The surface this binder covers is a broad, mostly greasy face built from helices, with acidic and basic residues around its edges. It belongs to a DUF86 domain-containing protein from Thermosphaera aggregans; the sequence below may be only one domain of it. Every structure here is modelled, and every statement about better or worse binding is a computer's prediction, not a measurement.

Target: MLDVSEKIISRATDLTNLLMLKYITMLEDLKVYEAEVESSDMSPEDKEATLSMINLLKNIVVKEIYSLAAEGLFNGNNAHEGVTF

The greasy part includes L15, L19, M26, L30, M53, L57 and V61. Around it sit acids such as D29, E36, E64 and E71, and bases such as R11 and K22. The binder is a minibinder of 92 residues that lays two long helices across this face.

Starting binder: SAAREARRLLRFFRRRLEDLEGIRELIEELLREIAELAKNANPSELELVAQNYNFVERLDDLLASSIKRLRVRIEELVEEIEERAERRRRRR

Here is the predicted structure of the unmutated complex.
């Protein structure tokens, strides 16, 4: 039974790490897109509007990362140690 | 145009939300496996199985809430952008 519990915890940890990776990837993709827009030849008006949208979405993704991290689900620690971003 | 870029962002996020739902499916599969183990657990094992079930169920609940919040905020943004585009088409 202890062996089974360790396997369950390991699988849940892997899924938690995968989940955090998906959010981090989402944020990095937005940063790459932001850089593409900044260097583009879009009109100043379209560029400003697009960058505002990207920034709003970055903030939303960051809030979700903080929310998940605050619940102590990430970084593989058994105790609720400090979480930094 | 900004409207075109907004639709591109919506497609990007919809795909990412699908990826997160895929993770939920894996979590739900794990929940079913734990429940099946409970059927064969002796009385001394049942408390540990229940604790593991509750832990994994907590993870699923948090992810479901996160996906819902992301979906709502993205749809609000797209709706606002579409409303602005419609006002511009009606001429100033």
């Amino acid at each position: 039974m202890l062996d089974v519990s360790e396997k369950i915890i390991s699988r849940a940890t892997d899924l938690t790490n995968l989940l955090m990776l998906k959010y981090i990837t989402m944020l990095e993709d937005l940063k790459v897109y932001e850089a593409e827009v900044e260097s583009s030849d879009m009109s100043p008006e379209d560029k400003e509007a697009t960058l505002s949208m990207i920034n709003l979405l970055k903030n939303i993704v960051v809030k979700e990362i903080y929310s998940l991290a605050a619940e102590g689900l990430f970084n593989g620690n058994n105790a609720h140690e400090g979480v930094t971003f | 145009s900004a409207a075109r870029e907004a639709r591109r962002l919506l497609r990007f996020f919809r795909r990412r939300l699908e990826d997160l739902e895929g993770i939920r499916e894996l979590i739900e599969e794990l929940l079913r496996e734990i429940a099946e183990l409970a059927k064969n657990a002796n009385p001394s094992e049942l408390e540990l199985v229940a604790q593991n079930y509750n832990f994994v169920e907590r993870l699923d609940d948090l992810l479901a809430s996160s996906i819902k919040r992301l979906r709502v905020r993205i749809e609000e943004l797209v709706e606002e952008i579409e409303e602005r585009a419609e006002r511009r088409r009606r001429r100033r």

In the first helix, L9, F13, I23 and L30 face the target's greasy residues, while R8 pairs with E36. In the second, F55, L63 and L77 do similar greasy work, and R58 pairs with E71. This starting design is the first incumbent.

## Variant 1: positions 13 and 55

Indicate whether Y for F at both position 13 and position 55 raises, lowers, or preserves binding to the target.

Lowers it, according to the prediction, so the incumbent stays. In the first helix, F13 packs on the target's M26, L30, L57 and V61. Y13 keeps the first three, loses V61, and gains a hydrogen bond to the backbone of M26. In the second helix, residue 55 trades A12 for I9 and A79. The added hydroxyls may sit poorly against so greasy a surface, though the pair can't show which one costs more.

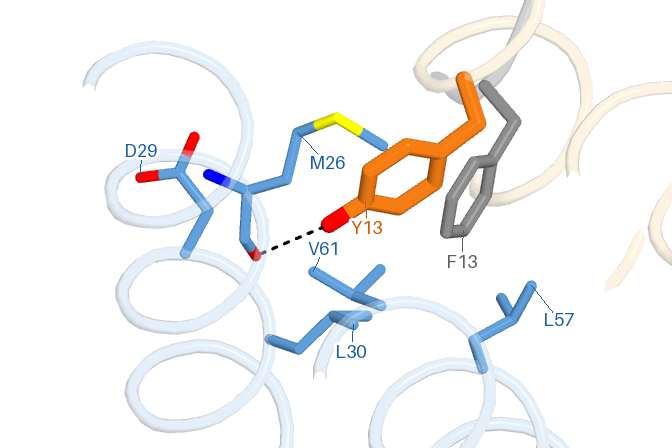
Close-up of F to Y at position 13 with target residues M26, D29, L30, L57 and V61; the old side chain is gray, the new one orange and the target blue. Each close-up shows one of several predicted models, with close polar atoms joined by dashes; the text counts only contacts that most of the models share.

## Variant 2: positions 27 and 45

Classify the effect of I to E at position 27 together with E to R at position 45 on binding to the target: increased, decreased, or unchanged.

Decreased, by prediction; the incumbent is kept. Binder residue 27, in the first helix, has only a marginal touch on L15, and E27 packs there more firmly. Residue 45, in the second helix, rests on the target's M1 before and after. The contacts therefore don't account for the loss. One plausible cost is placing a charged E beside greasy L15.

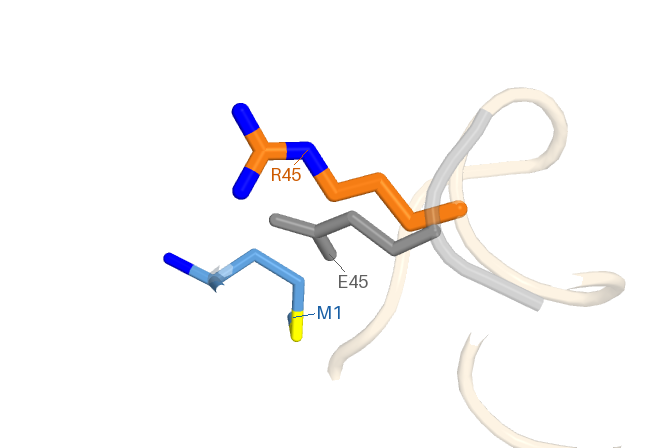
Close-up of E to R at position 45, with target residue M1.

## Variant 3: position 78

In a hypothetical where the incumbent acquires L in place of V at position 78, which direction would binding move?

Upward, most likely, and this variant becomes the new incumbent. V78, in the second helix, has no steady contact with the target. L78 packs on M53 and L57. With a single replacement, the predicted gain belongs to it, and the likely reason is size: the larger greasy side chain reaches a greasy patch that V leaves uncovered.

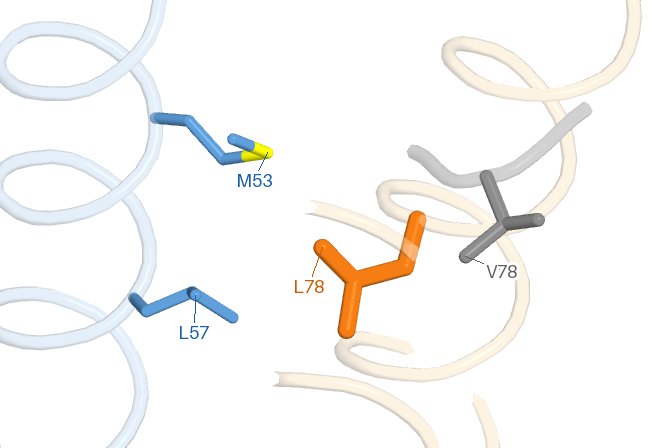
Close-up of V to L at position 78, with target residues M53 and L57.

## Variant 4: position 48

Would ordering the incumbent with A for L at position 48 give me a better binder than I have now?

No, an equivalent binder is what the model expects, and the incumbent is retained. L48, in the second helix, packs on the target's M1 and S5; A48 has only a faint touch on S5. A few contacts from the first helix go too, including I23 on L15. Since so much side chain can be removed at little predicted cost, this end of the interface probably contributes modestly.

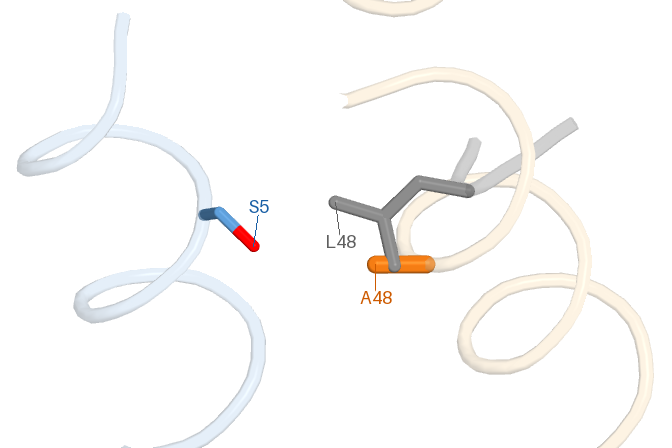
Close-up of L to A at position 48 with target residue S5, the old binder laid onto the new pose.

## Variant 5: positions 9, 20 and 30

True or false: with V for L at position 9, M for L at position 20 and V for L at position 30, the binder no longer binds the target as well as the incumbent.

True; it is predicted to bind far less well, and the incumbent stands. All three residues lie in the first helix. V9 keeps Y33 but loses M53 and L57. M20 keeps Y23 and M26 but loses L19 and K22. V30 keeps R11, gains L15, and loses I8 and A12. The whole binder also shifts on the target, and E5 loses its hydrogen bond to Y33. The shorter V side chains may fill the surface less well, but the three replacements can't be separated.

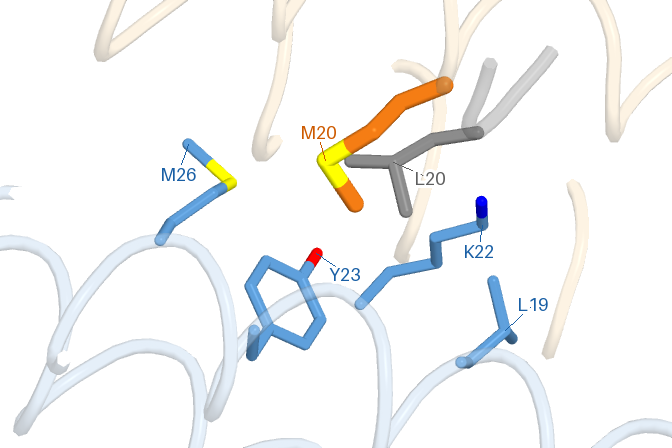
Close-up of L to M at position 20, with target residues L19, K22, Y23 and M26.

## Variant 6: positions 74 and 81

Indicate whether V for I at position 74 plus F for I at position 81 raises, lowers, or preserves binding to the target.

Raises it, the prediction says, and both replacements are carried forward. Both positions are in the second helix. V74 still packs on L57, as I74 does. F81 keeps M53 and adds A49. The broader aromatic ring at position 81 is a reasonable explanation, since it covers more of the target, but the two changes arrive together and neither is tested alone.

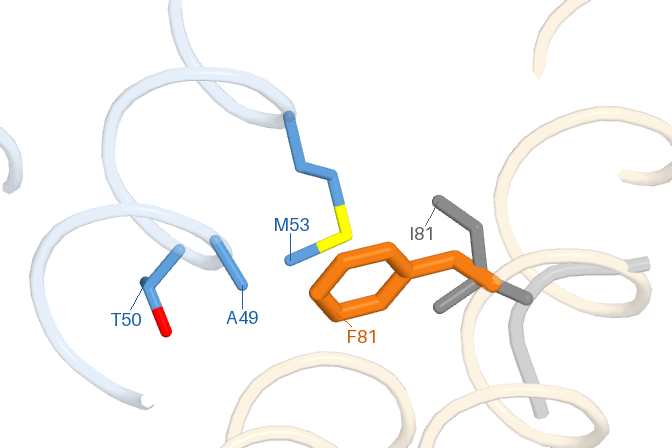
Close-up of I to F at position 81, with target residues A49, T50 and M53.

## Variant 7: positions 12 and 88

Classify the effect of F to L at position 12 with R to S at position 88 on binding to the target: increased, decreased, or unchanged.

Decreased, by prediction, so the incumbent remains. F12, in the first helix, packs on M26, D29 and L30; L12 retains only D29. R88, near the end of the second helix, forms a salt bridge with the target's E45, which the short, uncharged S88 can't do. Lost aromatic packing and lost charge pairing both fit the result, and their shares are unknown.

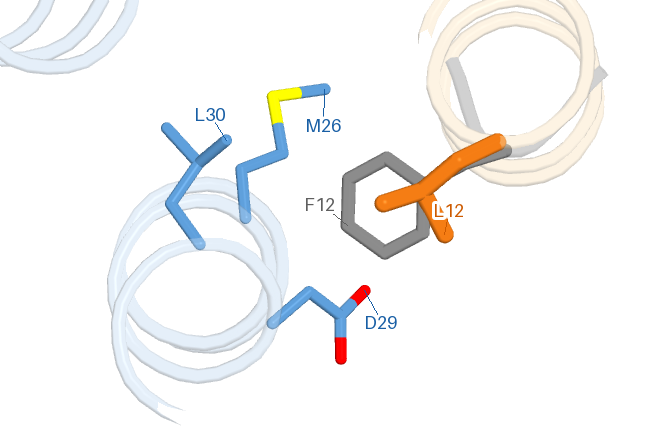
Close-up of F to L at position 12, with target residues M26, D29 and L30.

## Variant 8: position 63

In a hypothetical where the incumbent acquires I in place of L at position 63, which direction would binding move?

Probably nowhere; the prediction stays flat, and the incumbent is unchanged. L63, in the second helix, packs on L19 and L68, while I63 holds only L19. Elsewhere D19 gains a salt bridge with K22, and R69 loses a hydrogen bond to S67. L and I are equally greasy and the same size, which probably explains why the swap matters so little.

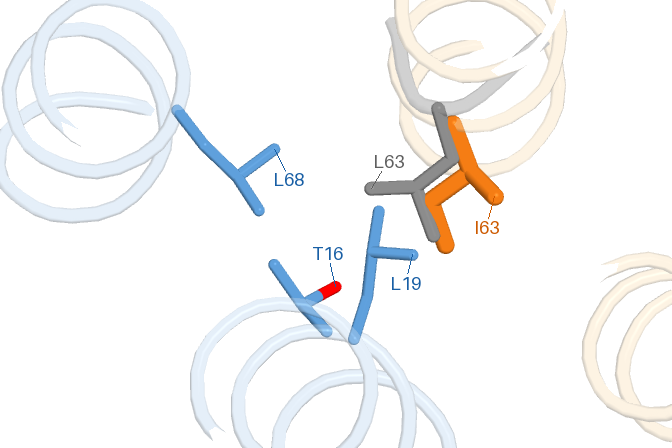
Close-up of L to I at position 63, with target residues T16, L19 and L68.

## Variant 9: positions 13 and 30

Would ordering the incumbent with Y for F at position 13 and V for L at position 30 give me a better binder than I have now?

No, a worse binder, by prediction; the incumbent holds. F13 touches M26, L30, L57 and V61, but Y13 keeps only M26. V30 exchanges A12 for L15 and keeps R11. Y at position 13 has now appeared in two losing variants, each time with a different partner. That points towards a polar hydroxyl being unwelcome there, without proving it.

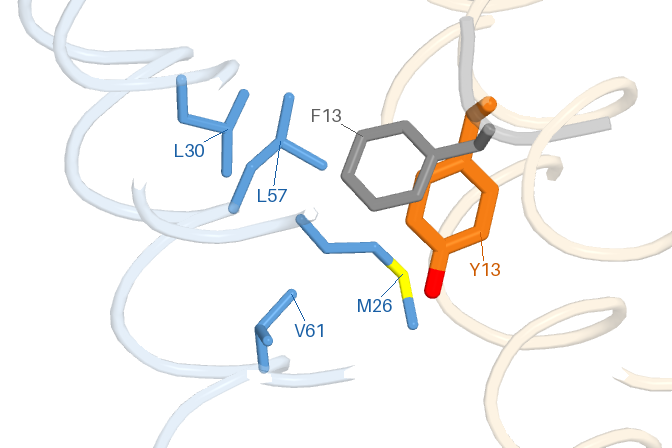
Close-up of F to Y at position 13, with target residues M26, L30, L57 and V61.

## Variant 10: positions 12 and 73

True or false: with I for F at position 12 and M for R at position 73, the binder no longer binds the target as well as the incumbent.

True; the predicted loss is large, and the incumbent stays. I12 has no steady contact with the target, where F12 packs on M26, D29 and L30. In the second helix, M73 still packs on I60 but gives up R73's salt bridge with E64. E5 also loses its hydrogen bond to Y33. Losing an aromatic and a positive charge together is a sensible explanation, though the blame can't be divided.

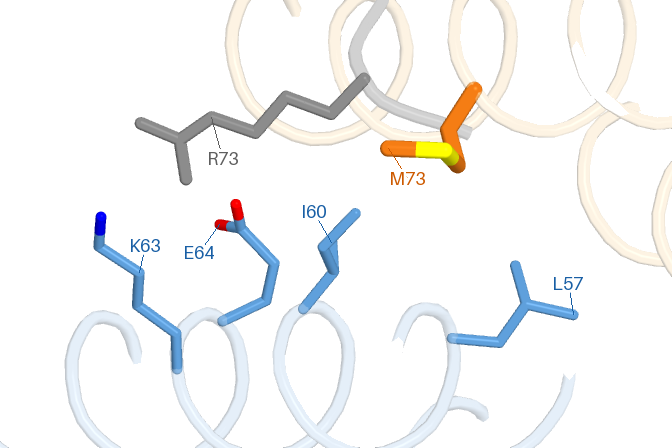
Close-up of R to M at position 73, with target residues L57, I60, K63 and E64.

## Variant 11: position 55

Indicate whether Y for F at position 55 raises, lowers, or preserves binding to the target.

Preserves it, as far as the model can tell, so the incumbent isn't replaced. Residue 55 packs on I9 before and after, and no other contact changes. The hydroxyl is apparently tolerated here. This also makes position 13 the likelier source of the loss in the first variant, though the incumbent has changed since then.

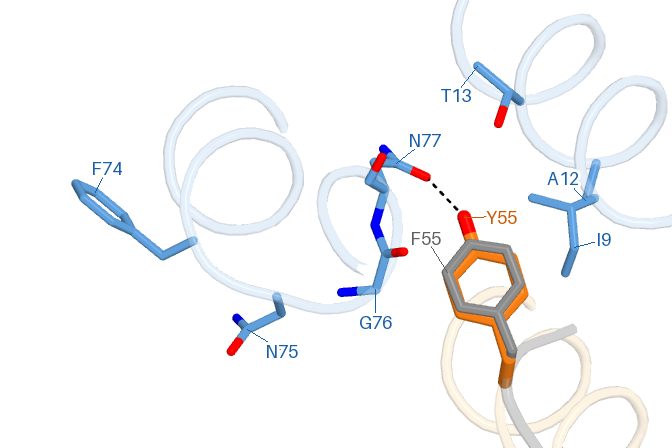
Close-up of F to Y at position 55, with target residues I9, A12, T13, F74, N75, G76 and N77.

## Variant 12: position 19

Classify the effect of D to E at position 19 on binding to the target: increased, decreased, or unchanged.

Unchanged, by prediction, and the incumbent is kept. D19, in the first helix, only brushes K22. E19, one carbon longer and equally negative, forms a salt bridge with it. Meanwhile I23 stops packing on K22. The new charge pair may simply be offset by that loss, or be worth little at the edge of the interface.

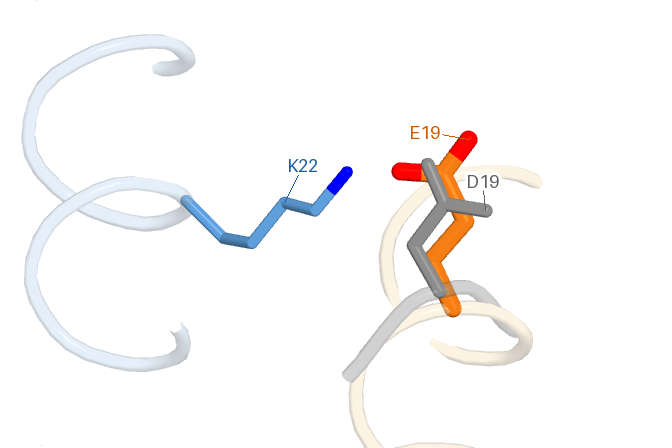
Close-up of D to E at position 19, with target residue K22.

## Variant 13: positions 2, 12 and 59

In a hypothetical where the incumbent acquires D for A at position 2, Y for F at position 12 and V for L at position 59, which direction would binding move?

Upward, most likely, and all three replacements join the incumbent. D2, at the start of the first helix, packs on D46 and A49, although its charge matches that of D46. Y12 gives up M26 and L30 but keeps D29 and adds a hydrogen bond to it. V59, in the second helix, barely meets A12 and T16, where L59 packs on A12. The polar hydroxyl beside acidic D29 is the most natural explanation, but nothing isolates it.

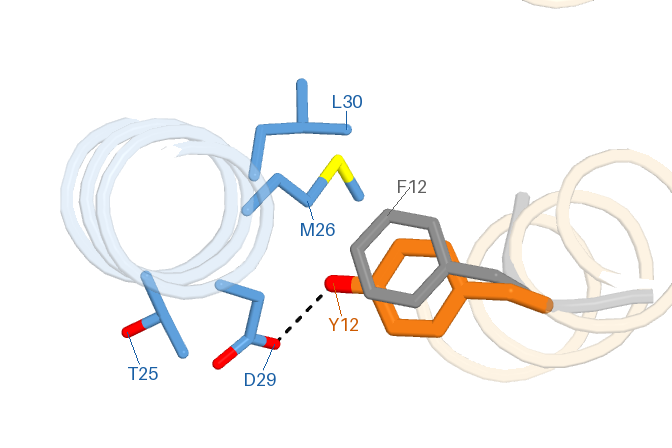
Close-up of F to Y at position 12, with target residues T25, M26, D29 and L30.

## Variant 14: positions 17, 23 and 52

Would ordering the incumbent with F for L at position 17, V for I at position 23 and A for N at position 52 give me a better binder than I have now?

No, an equivalent binder is predicted, and the incumbent stays. Residue 17 has no steady target contact in either form. V23 keeps L15, L18 and K22 but loses L19. A52 loses N52's hydrogen bond to S5 and most of its packing on S5 and I8. D19 gains a salt bridge with K22, while R88 loses its own with E45. Gains and losses may cancel; the contacts don't settle it.

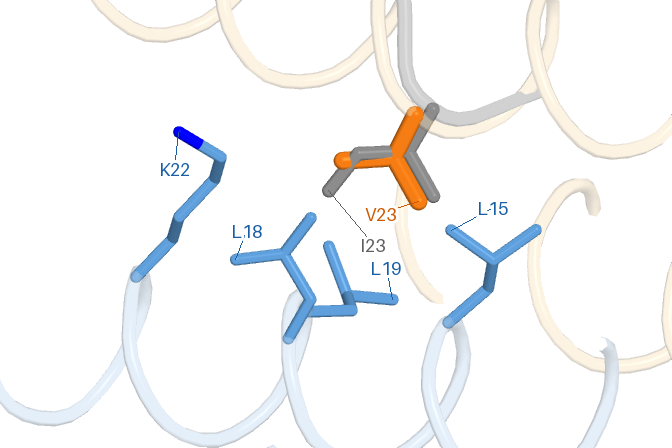
Close-up of I to V at position 23, with target residues L15, L18, L19 and K22.

## Variant 15: positions 2 and 58

True or false: with E for D at position 2 and M for R at position 58, the binder no longer binds the target as well as the incumbent.

False; it is predicted to bind just as well, which isn't enough to replace the incumbent. E2 keeps A49 and moves out of contact with D46, whose negative charge it shares. M58, in the second helix, can't maintain R58's salt bridge with E71. Relief from the like charge may balance the lost salt bridge, but that is only a guess.

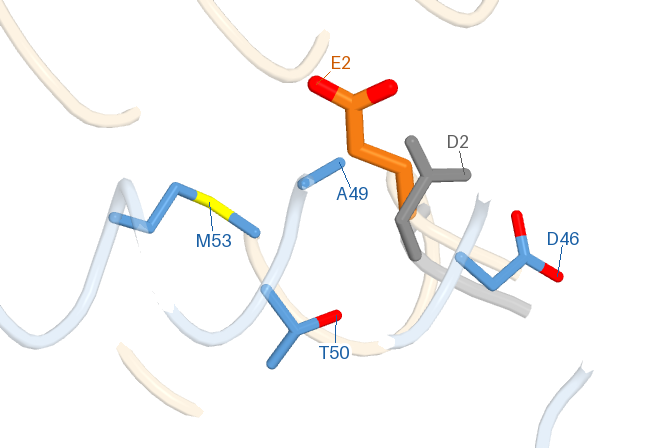
Close-up of D to E at position 2, with target residues D46, A49, T50 and M53.

## Variant 16: position 19

Indicate whether E for D at position 19 raises, lowers, or preserves binding to the target.

Preserves it, by prediction, and the incumbent is retained. D19 has no steady contact in the current incumbent, while E19 forms a salt bridge with K22. Once more, I23 loses its packing on K22. The same replacement gives the same flat result in two backgrounds, so this salt bridge appears to add little overall.

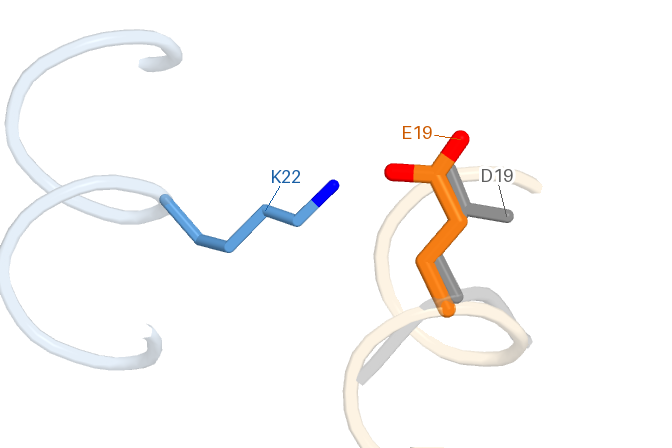
Close-up of D to E at position 19, with target residue K22.

## Variant 17: positions 20 and 30

Classify the effect of L to A at position 20 together with L to F at position 30 on binding to the target: increased, decreased, or unchanged.

Unchanged, the model suggests, so the incumbent stands. A20 barely touches L19 and K22 and loses Y23 and M26 altogether. F30 packs on I8, R11 and A12, just as L30 does. The larger ring at position 30 may compensate for the trimmed residue 20, but the pair leaves that open.

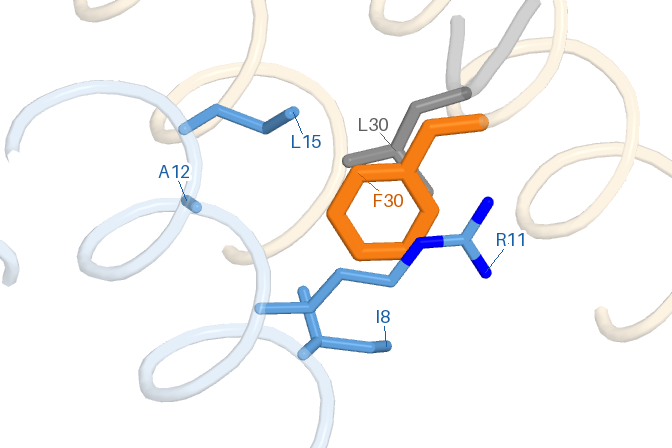
Close-up of L to F at position 30, with target residues I8, R11, A12 and L15.

## What the target wants

The best design is therefore the incumbent set by the thirteenth variant. It differs from the start by D2, Y12, V59, V74, L78 and F81, and it is predicted to bind far better.

Final binder: SDAREARRLLRYFRRRLEDLEGIRELIEELLREIAELAKNANPSELELVAQNYNFVERVDDLLASSIKRLRVRVEELLEEFEERAERRRRRR

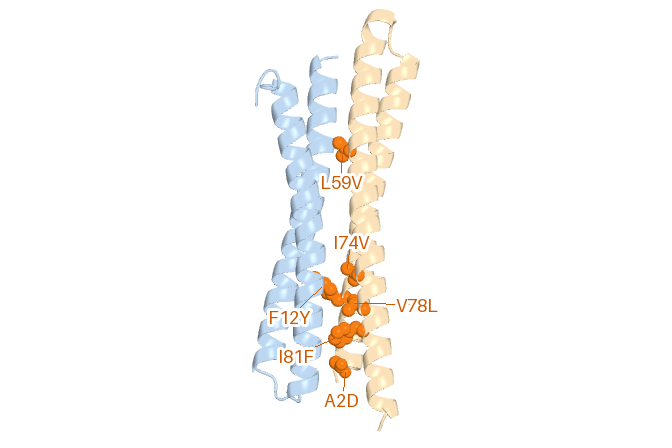
The whole final complex, with the target pale blue, the binder pale orange, and the side chains that differ from the start shown as orange spheres.

The predictions favor a binder that covers the target's greasy centre with large, greasy side chains. In the second helix, L at position 78 is the clearest case, because it is tested alone: it reaches M53 and L57 where V does not. F at position 81 fits the same pattern, though it arrives with a second change. In the first helix, F is the safer choice at position 13, since both variants with Y there lose. Position 55 accepts either F or Y.

Position 12 seems to need an aromatic residue. L and I appear there only in losing variants, while Y, which can bond to D29, appears in a winning one; each has partners that blur the lesson. Trimming position 9 is risky on similarly mixed evidence. Positions 48 and 63 tolerate the smaller or reshaped greasy residues tried.

Around the edge, positive side chains suit the target's acids: R8 meets E36, while R69 and R73 meet E64. Removing the charge at position 73 accompanies a large loss, but removing it at position 58 does not, so not every salt bridge is equally valuable. The longer acid at position 19 gains one with K22 and no predicted advantage. What to avoid, then, is opening gaps over the greasy centre, placing a hydroxyl at position 13, or counting a new contact as a gain without checking what is lost nearby.